# Designing an antibody Fv against TusB

An arginine on a surface loop of TusB, a sulfurtransferase complex subunit from Salinimonas, stood out in this site, ringed by acidic and aromatic antibody side chains. No effect was measured in the lab: structures and outcomes alike came from prediction.

Target: MLISISNTTLSDDRLCMLRSMQNASVVLMGDGVYLCERLNDMGVDVMVYQPDAQTRGVDTSKYRTLNAASLVNLSDNHKTWVSW

Starting Fv: VH: QVQLVQSGAEVKKPGSSVKVSCKASGGTLSKFALSWVRQAPGQGLEWMGWIDLFLIDTNYAQKFQGRVIITADESSNTAYMELNSLKSEDTAVYYCAKGRDYDSGYFTTDIYSLFDIWGQGTMVTVSS VL: DIVLTQTPLSLPVSLGDQASISCRSSQSVDPDGPRSHLHWYLQKPGQSPKLLIYKISNRASGVPDRFSGSGSGTDFTLKISRVEAEDLGVYFCSQLGDGFTVTFGAGTKLELK

Predicted starting complex, target first:
């Protein structure tokens, strides 16, 4: 499962899911890139869409970054994509 | 199950280059990251870099930056490591090693560091 | 870059002994940390390395339960409860760094007295 997060707020239910899930790829995009430190501190391996992080001045040195081409490849290799 | 088969031993002169191949079978090269790791005689393991055809990227250890080129040919399911400007200190066994598959349905950092399958190694001897 | 320091570099044992191998990281490898994954490999004489323990404490497929890994922060340990002849060889720890680079320890040679 691929989960894309584009908002800075997550419900308690979604936070619980992220902490317990072992079969999800997590991509931060849009304003969701601001969550990278918080989710990483929770033990979630996040990927960050580099153009959105760059325009927002977010330091991505600790995270795997994606460009447009790698994001397309990622989506093609996941059967389910969920946007939060 | 994935297997990695490497090209045969090579003897090279200082200042030349070597290109070692690593052919994958039982799996698709674009479904995992592939690292190159070397071992000088009687020494430990030294990571050189990886190629990730899934996310379309390469990464090199600082020591080898500018001398190593890691490439792949998806049509032959084969990766390559080229090491330029060879010195006698480059005499080593060169391994390719497979990271975790992207086909497991999720991203983890294990993709780049958890080497579950290794090639048989390729001895490269650099002598004058 | 991360430096992994293994001790001892050579560990002479008798068959049936318990063995303990240490790996210390120059940067925290805490399992609660974001990229803090530490793995162990065994290289038998004349062979390629093989994955033994991944993510500090998980045994790879086919690895006997006499092997166990533990640790947190900067200090990690591989234990063998009863050494067998097939366990002889060189043990390497590895860690993924922040730039998605890989570091190996120098190795610990497990050998007969």
């Amino acid at each position: 499962m691929l989960i894309s997060i584009s908002n800075t707020t997550l419900s308690d239910d979604r936070l619980c899911m992220l902490r317990s899930m072992q079969n999800a790829s997590v991509v931060l995009m849009g304003d969701g890139v601001y969550l990278c430190e918080r989710l990483n501190d929770m033990g979630v391996d996040v990927m960050v869409y580099q153009p959105d992080a760059q325009t927002r001045g977010v330091d991505t040195s600790k995270y795997r970054t994606l460009n447009a081409a790698s994001l397309v490849n990622l989506s093609d290799n996941h059967k389910t994509w969920v946007s939060w | 199950q994935v297997q990695l088969v490497q090209s045969g031993a090579e003897v090279k002169k200082p200042g030349s280059s070597v290109k070692v191949s690593c052919k994958a079978s039982g799996g698709t090269l674009s479904k995992f990251a592939l690292s190159w790791v070397r071992q000088a005689p009687g020494q430990g393991l030294e990571w050189m870099g990886w190629i990730d055809l899934f996310l379309i990227d390469t990464n090199y250890a600082q020591k080898f930056q500018g001398r190593v080129i890691i490439t792949a040919d998806e049509s032959s399911n084969t990766a390559y490591m080229e090491l330029n400007s060879l010195k006698s200190e480059d005499t080593a066994v060169y391994y390719c090693a497979k990271g975790r598959d992207y086909d497991s349905g999720y991203f983890t950092t294990d993709i780049y560091s958890l080497f579950d399958i290794w090639g048989q190694g390729t001895m490269v001897t650099v002598s004058s | 870059d991360i430096v992994l320091t293994q001790t001892p570099l050579s560990l002479p044992v008798s068959l049936g002994d318990q063995a303990s191998i240490s790996c210390r990281s120059s940067q925290s490898v805490d399992p609660d940390g974001p990229r803090s994954h530490l793995h162990w490999y065994l290289q038998k004489p004349g062979q390629s390395p093989k994955l033994l323990i991944y993510k500090i404490s998980n045994r790879a497929s086919g690895v006997p339960d006499r092997f166990s890994g533990s640790g947190s922060g900067t200090d990690f340990t591989l234990k063998i409860s009863r050494v067998e002849a097939e366990d002889l060889g060189v043990y390497f720890c590895s860690q993924l760094g922040d730039g998605f680079t890989v570091t190996f320890g120098a190795g610990t040679k497990l050998e007969l007295k």

H: and L: mark the antibody's heavy and light chains, and unprefixed residues belong to the target. Numbering runs sequentially along each chain. Each mutant was built from and compared with the parent, the best design up to that point.

## The heavy-chain loops from Arg64 to Asn23

H:D52N removed the charge from a CDR-H2 aspartate that formed a salt bridge with Arg64. The modelled interface deteriorated, and the mutant could not be placed reliably. Asparagine has nearly the same shape, so the charge was probably what mattered.

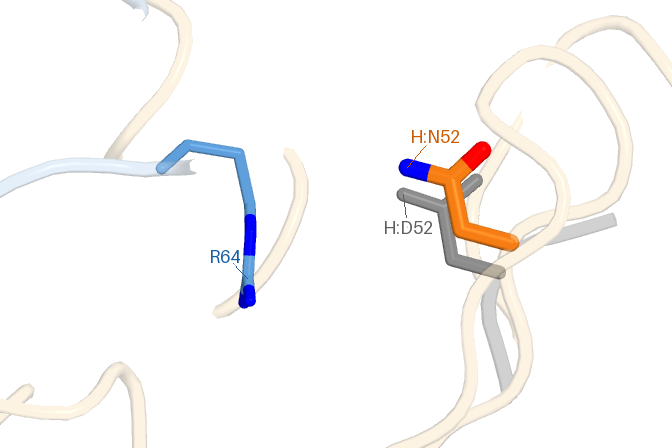
H:D52N beside Arg64, with the old side chain gray, the new one orange and target residues blue. Each close-up shows one of several predicted models, with close polar atoms joined by dashes; only those that persist from model to model count as bonds in the text.

H:Y106R/Y112K/L:D98Y replaced H:Tyr106, which lay along Gln22 to Ser25, H:Tyr112, which packed against and hydrogen-bonded to Arg64, and L:Asp98, which grazed Lys62. The calculation strongly disfavored it and gave no dependable pose. Lysine beside Arg64 could be repulsive, though the mutations were not separated.

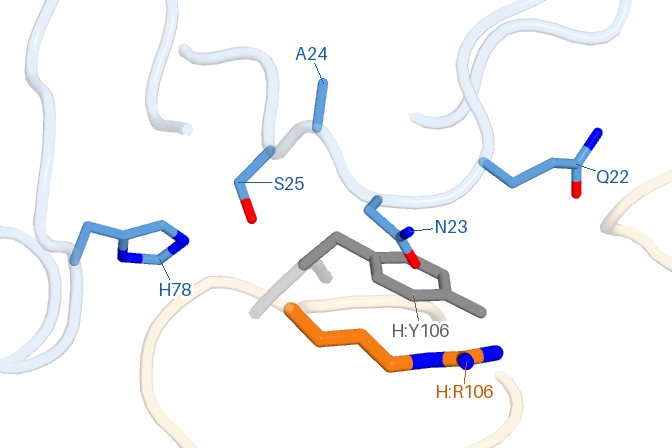
H:Y106R with Gln22, Asn23, Ala24, Ser25 and His78.

H:Y106I/L:R35P/D98S changed the same H:Tyr106 and L:Asp98, along with L:Arg35, a hydrogen-bond partner of Asn40. It was predicted to be neutral, and the parent stayed. Isoleucine covered Asn23 and Ala24, proline left the target, and serine skimmed Ser61. A new backbone hydrogen bond between L:Gly99 and Ser61 may have offset the losses.

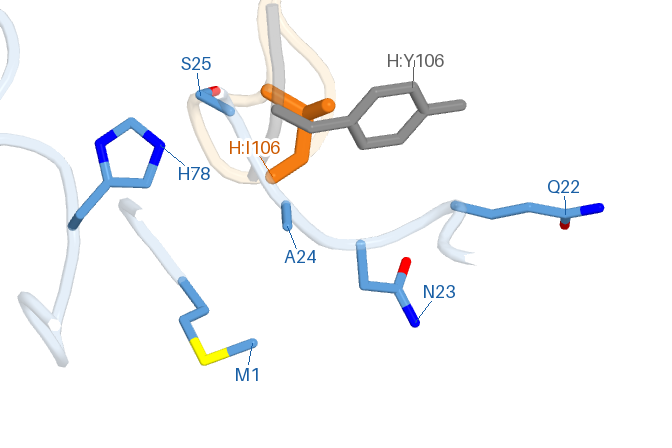
H:Y106I with the stretch from Gln22 to Ser25.

H:F54M/L55W/Y106E altered H:Phe54, which rested on Asn73, Leu74 and Asn77, H:Leu55, which sat against Arg64, Leu66 and Ser70, and again H:Tyr106. This mutant was inferior by the score, and its placement was uncertain. Crowding by tryptophan was one possible cause.

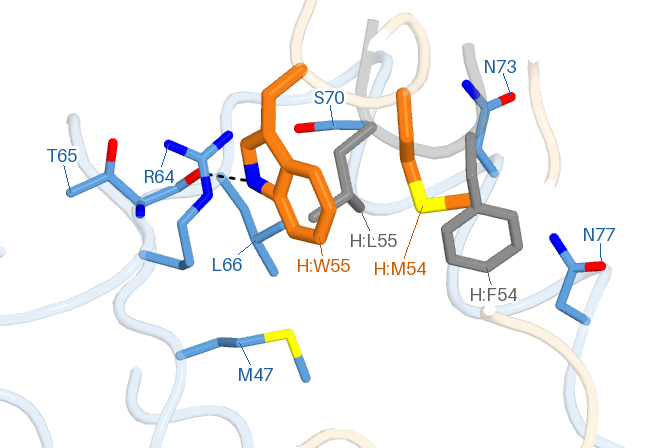
H:F54M/L55W with Arg64, Leu66, Ser70, Asn73 and Asn77.

H:S30K/F54L paired a change at H:Ser30, which had no stable contact, with a smaller replacement for H:Phe54 on the helix carrying Asn73. The modelled interface improved, and this became the parent. Lysine reached Asn73, while leucine kept the backbone hydrogen bond to Asn73 and the packing on Asn73 and Asn77. Fuller coverage of Asn73 may explain the gain, but neither mutation was tested alone.

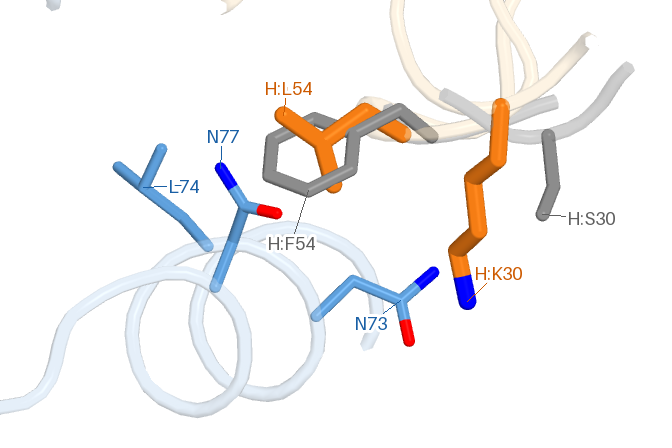
H:S30K/F54L with Asn73, Leu74 and Asn77.

H:Y106R was next made by itself, replacing the CDR-H3 tyrosine that now lay on Gln22, Asn23 and Ala24. It was predicted to be beneficial and was carried forward. Arginine preserved that packing and added hydrogen bonds to the backbone of Leu18 and Met21. Its long chain apparently covered the loop while its guanidinium reached exposed carbonyls. The earlier loss with this mutation therefore probably came from its companions.

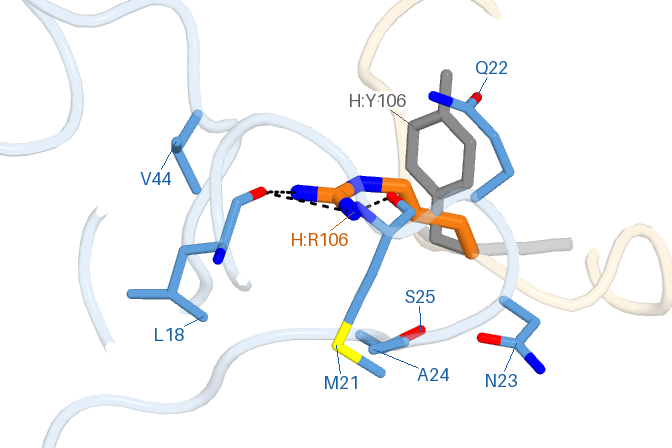
H:Y106R with Leu18, Met21, Gln22, Asn23 and Ala24.

## CDR-H2 and CDR-L1 on either side of the site

H:L53P/L:R35N replaced H:Leu53, which only brushed Asn73, and L:Arg35, which in this parent hydrogen-bonded to Asn40 and Val44, leaned on Gly43 and formed a salt bridge with Asp45. The score was essentially unchanged, so the parent was retained. Proline still brushed Asn73, and asparagine made only glancing contact with Asp45. The contacts did not explain why losing so much cost so little.

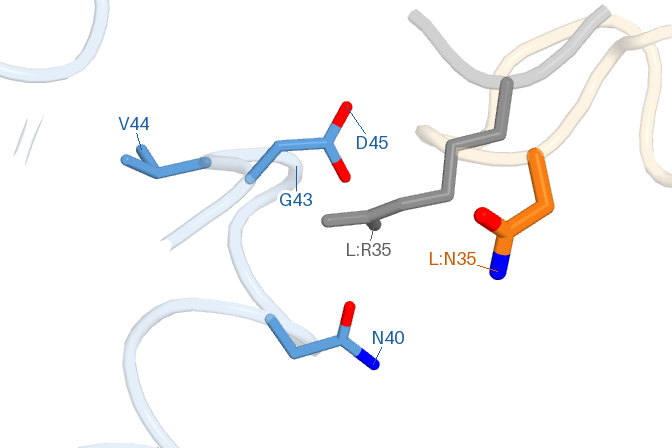
L:R35N with Asn40, Gly43, Val44 and Asp45.

H:L55Q/R106K changed the leucine nestled among Met47, Arg64, Leu66 and Ser70, and the arginine bonded to Leu18 and Met21. The modelled interface deteriorated sharply. Glutamine hydrogen-bonded to Arg64 but kept its packing only on Leu66, and lysine held Met21 while losing Leu18. A polar amide in a largely nonpolar pocket and a lysine with fewer hydrogen-bond donors could both have contributed.

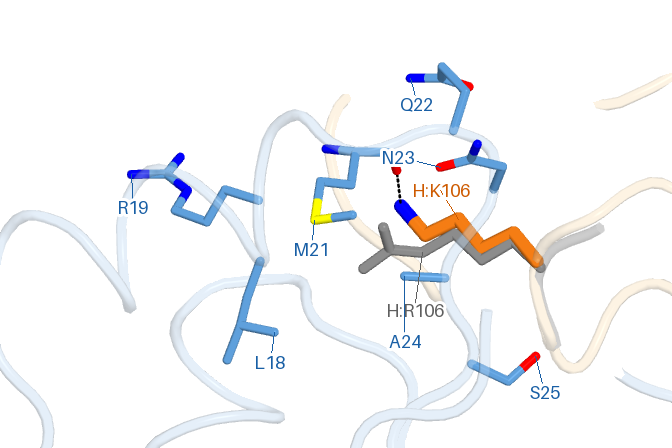
H:R106K with Leu18 and the stretch from Met21 to Ala24.

H:L55Y changed only that pocket leucine. It was far inferior by the score. Tyrosine still touched Met47, Arg64 and Leu66, but traded Ser70 for Leu74, and H:Lys30 no longer packed on Asn73. The ring probably fitted poorly enough to shift the neighboring loops, and new backbone hydrogen bonds from CDR-H3 did not compensate.

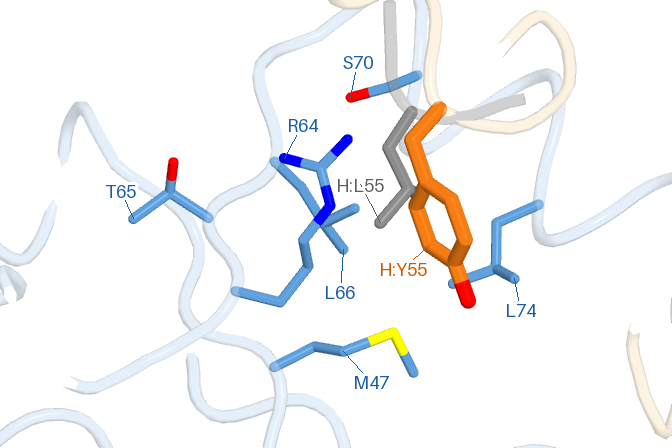
H:L55Y with Met47, Arg64, Leu66, Ser70 and Leu74.

H:L53P/D103N/L:P34I involved H:Leu53 at the edge of Asn73, H:Asp103, which had no lasting contact, and L:Pro34, which rested on Gly43. The calculation favored it, making it the new parent. H:Asn103 hydrogen-bonded to both the side chain and backbone of Asn77, while H:Pro53 grazed Asn73 and L:Ile34 grazed Arg19, Met42 and Gly43. The asparagine, which can donate hydrogen bonds as well as accept them, was the likeliest contributor, although it was never isolated.

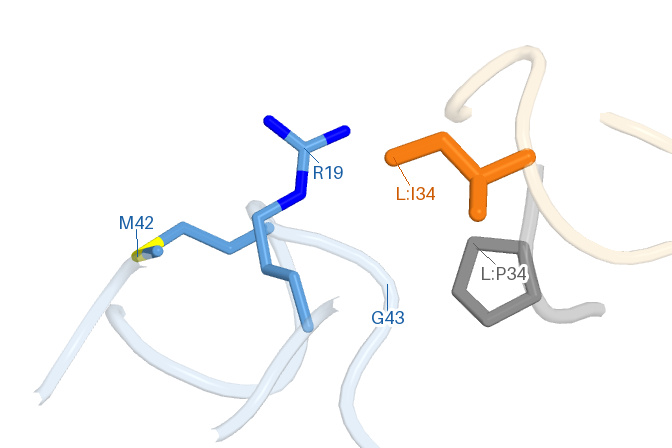
L:P34I with Arg19, Met42 and Gly43, the old binder overlaid on the new pose.

## CDR-L3 and the surroundings of Arg64

L:F100H replaced the phenylalanine lying across Lys62, Tyr63 and Arg64. It was predicted to be strongly deleterious. Histidine kept Tyr63 and Arg64 but lost Lys62, and the salt bridges from H:Asp52 and H:Asp57 to Arg64 disappeared. The larger, less polar phenyl ring may have helped hold this loop in position for the aspartates.

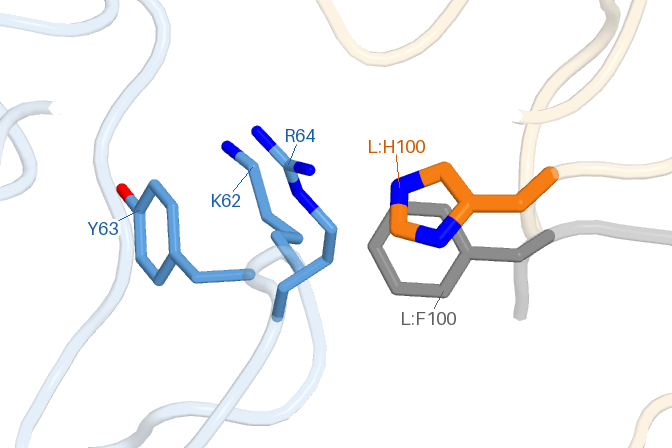
L:F100H with Lys62, Tyr63 and Arg64.

H:L55F/L:R35P/F100L changed the pocket leucine, the arginine spanning Asn40 to Asp45, and the phenylalanine on Lys62 to Arg64. The calculation heavily disfavored the combination. H:Phe55 touched the same residues as leucine had, but L:Pro35 reached only Gly43 and L:Leu100 only Arg64. Thinner light-chain contact and extra bulk in the pocket were both plausible causes.

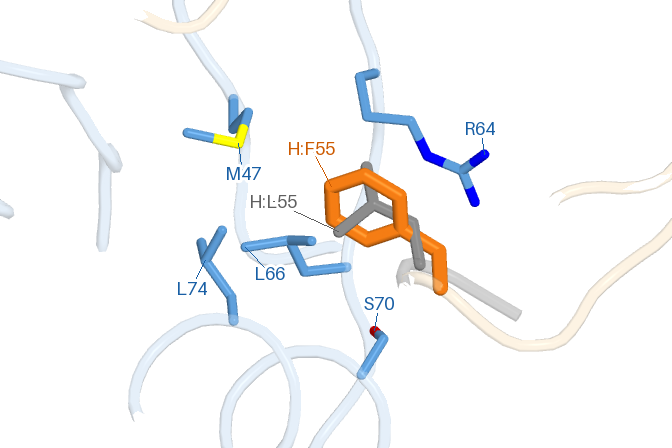
H:L55F with Met47, Arg64, Leu66 and Ser70.

H:L55K/D57N/F107P replaced the pocket leucine, the other aspartate paired with Arg64, and H:Phe107, which made a backbone hydrogen bond to Ser25 and packed on Ser25, Asp45, Val46, Met47 and Arg64. The modelled interface deteriorated badly, leaving no trustworthy pose. Any of these could have been responsible: the mutant added positive charge near Arg64, removed negative charge, and lost both a ring and a backbone NH.

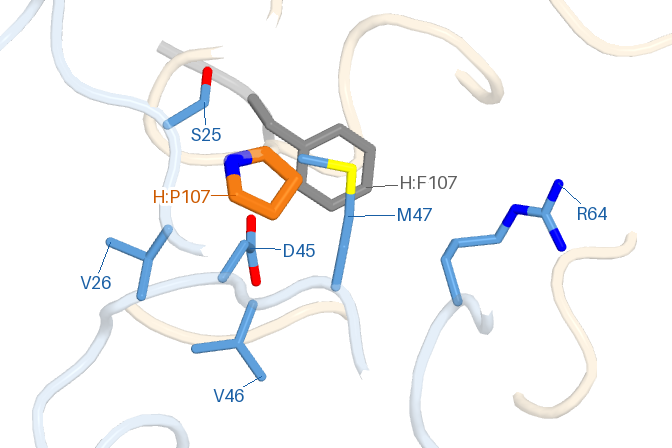
H:F107P with Ser25, Asp45, Val46, Met47 and Arg64, the mutant overlaid on the parent's pose.

H:G105F/L:F100Y enlarged a glycine that skimmed Gln22, Asn23 and Ser25, and added a hydroxyl to the ring on Lys62 to Arg64. The mutant was much inferior by the score. H:Phe105 packed on Leu18, Met21, Ala24 and Val44, and L:Tyr100 hydrogen-bonded to the backbone of Lys62 and Arg64. However, H:Arg106 lost its hold on Gln22 and Asn23, suggesting that the new phenylalanine had displaced it.

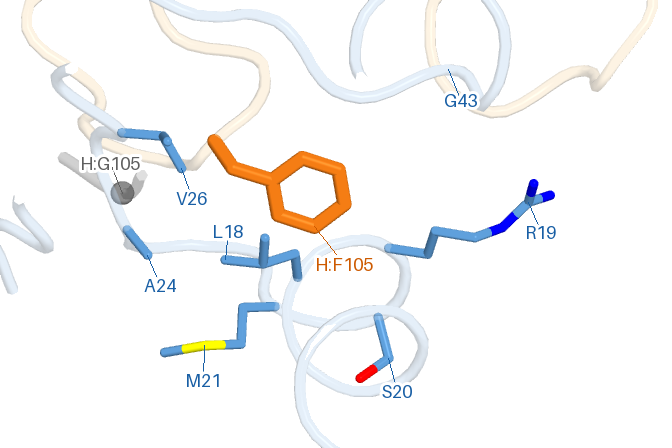
H:G105F with Leu18, Met21 and Ala24, the old binder overlaid on the new pose.

## CDR-H3 and CDR-L1 around Asp45

H:T109H/Y112E/L:R35T changed H:Thr109, whose backbone hydrogen-bonded to Asp45, H:Tyr112 on Arg64, and L:Arg35 on Asn40, Gly43 and Asp45. It was predicted to be highly deleterious, and no reliable complex emerged. Disturbing the partners of Asp45 and Arg64 together may have left too little to orient the Fv.

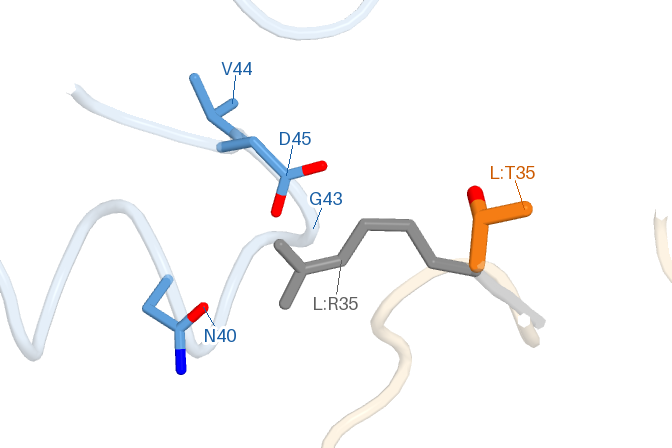
L:R35T with Asn40, Gly43, Val44 and Asp45, the mutant overlaid on the parent's pose.

H:Y102E/L:R35N/I56V altered H:Tyr102, on the fringe of Asn77 and His78, the same L:Arg35, and L:Ile56, which lay off the target. The calculation disfavored it by a wide margin. None of the new residues made a stable contact, and H:Arg106 lost its backbone hydrogen bond to Gln22. Since L:R35N had been tolerated in an earlier parent, the cause may have been the glutamate or the changed background.

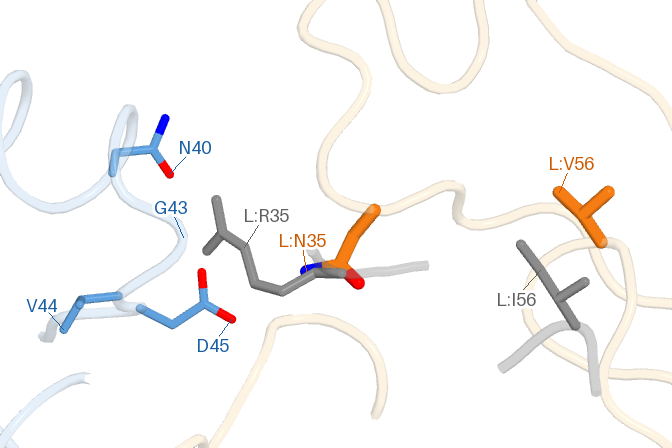
L:R35N/I56V with Asn40, Gly43, Val44 and Asp45.

H:T108A/Y112E replaced a threonine that brushed Asp45 and the tyrosine that packed and hydrogen-bonded on Arg64. The modelled interface deteriorated greatly. Alanine still brushed Asp45 and glutamate formed a salt bridge with Arg64, but the backbone hydrogen bonds from H:Phe107 to Ser25 and H:Thr109 to Asp45 were lost. The new ion pair apparently could not replace the support that the original residues gave CDR-H3.

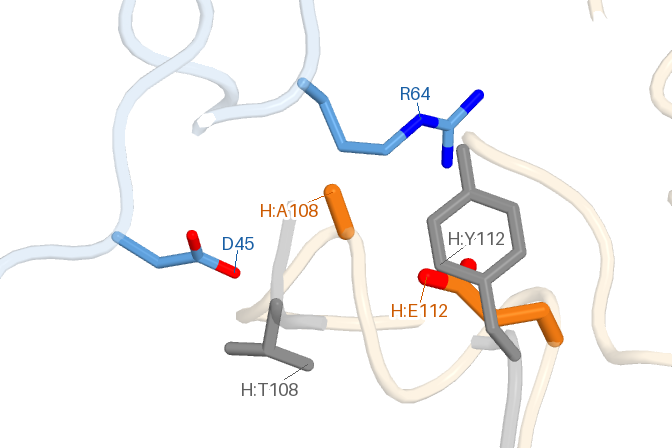
H:T108A/Y112E with Asp45 and Arg64.

H:F107I/T109V changed the phenylalanine bridging Ser25, Asp45 to Met47 and Arg64, and the threonine whose backbone bonded to Asp45. It was far inferior by the score. Isoleucine retained Ser25 and Met47 and reached His78, but lost Asp45, Val46 and Arg64, while valine lacked the bond to Asp45. CDR-H3 had probably loosened on that side.

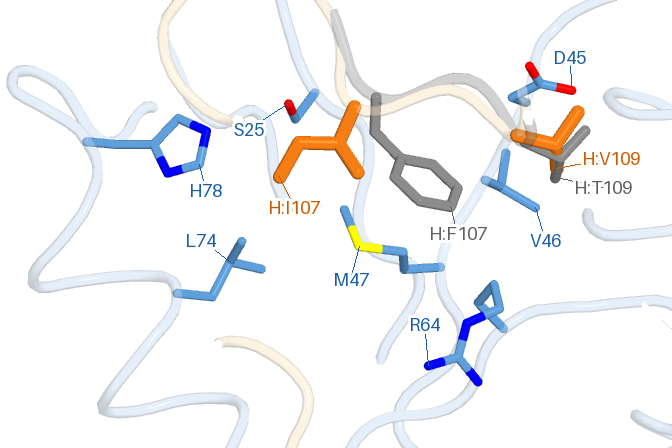
H:F107I/T109V with Ser25, Asp45, Val46, Met47, Arg64 and His78.

## The resulting interface

The best design carried H:S30K/L53P/F54L/D103N/Y106R/L:P34I. Its modelled interface was confidently placed and far superior by the score to the starting one.

Best Fv: VH: QVQLVQSGAEVKKPGSSVKVSCKASGGTLKKFALSWVRQAPGQGLEWMGWIDPLLIDTNYAQKFQGRVIITADESSNTAYMELNSLKSEDTAVYYCAKGRDYNSGRFTTDIYSLFDIWGQGTMVTVSS VL: DIVLTQTPLSLPVSLGDQASISCRSSQSVDPDGIRSHLHWYLQKPGQSPKLLIYKISNRASGVPDRFSGSGSGTDFTLKISRVEAEDLGVYFCSQLGDGFTVTFGAGTKLELK

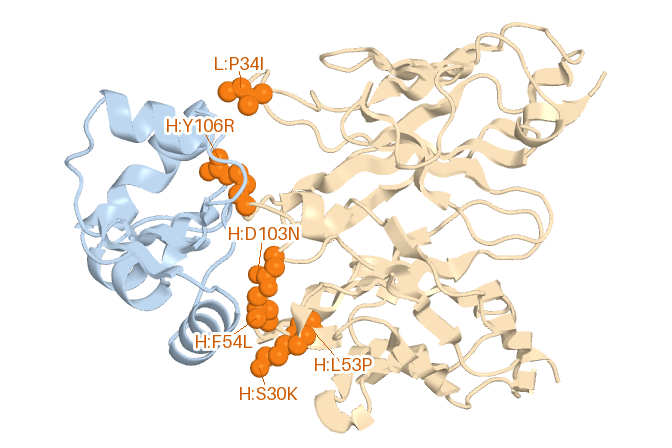
The final complex, with the target pale blue, the binder pale orange and the mutated side chains as orange spheres.

The predictions favored keeping Arg64 enclosed by acidic side chains at H:52 and H:57 and aromatic ones at H:107, H:112 and L:100. The pocket formed by Met47, Leu66 and Ser70 suited a compact aliphatic residue, leucine, at H:55. Single mutations supported H:Asp52, H:Leu55 and L:Phe100, while the case for the others rested on combined mutations.

At the edges, the predictions favored long or polar side chains that reached unused hydrogen-bond partners. The clearest was arginine at H:106 against the backbone of Leu18 and Met21, with less direct support for lysine at H:30 by Asn73 and asparagine at H:103 by Asn77. L:Arg35 made extensive contacts but was replaceable in earlier parents.

The changes to avoid, by these calculations, were neutralizing the aspartates beside Arg64, swapping out its aromatic neighbors, putting rings or polar groups at H:55, and adding bulk at H:105. New contacts did not pay when they came at the expense of CDR-H3's backbone hydrogen bonds to Gln22, Ser25 and Asp45.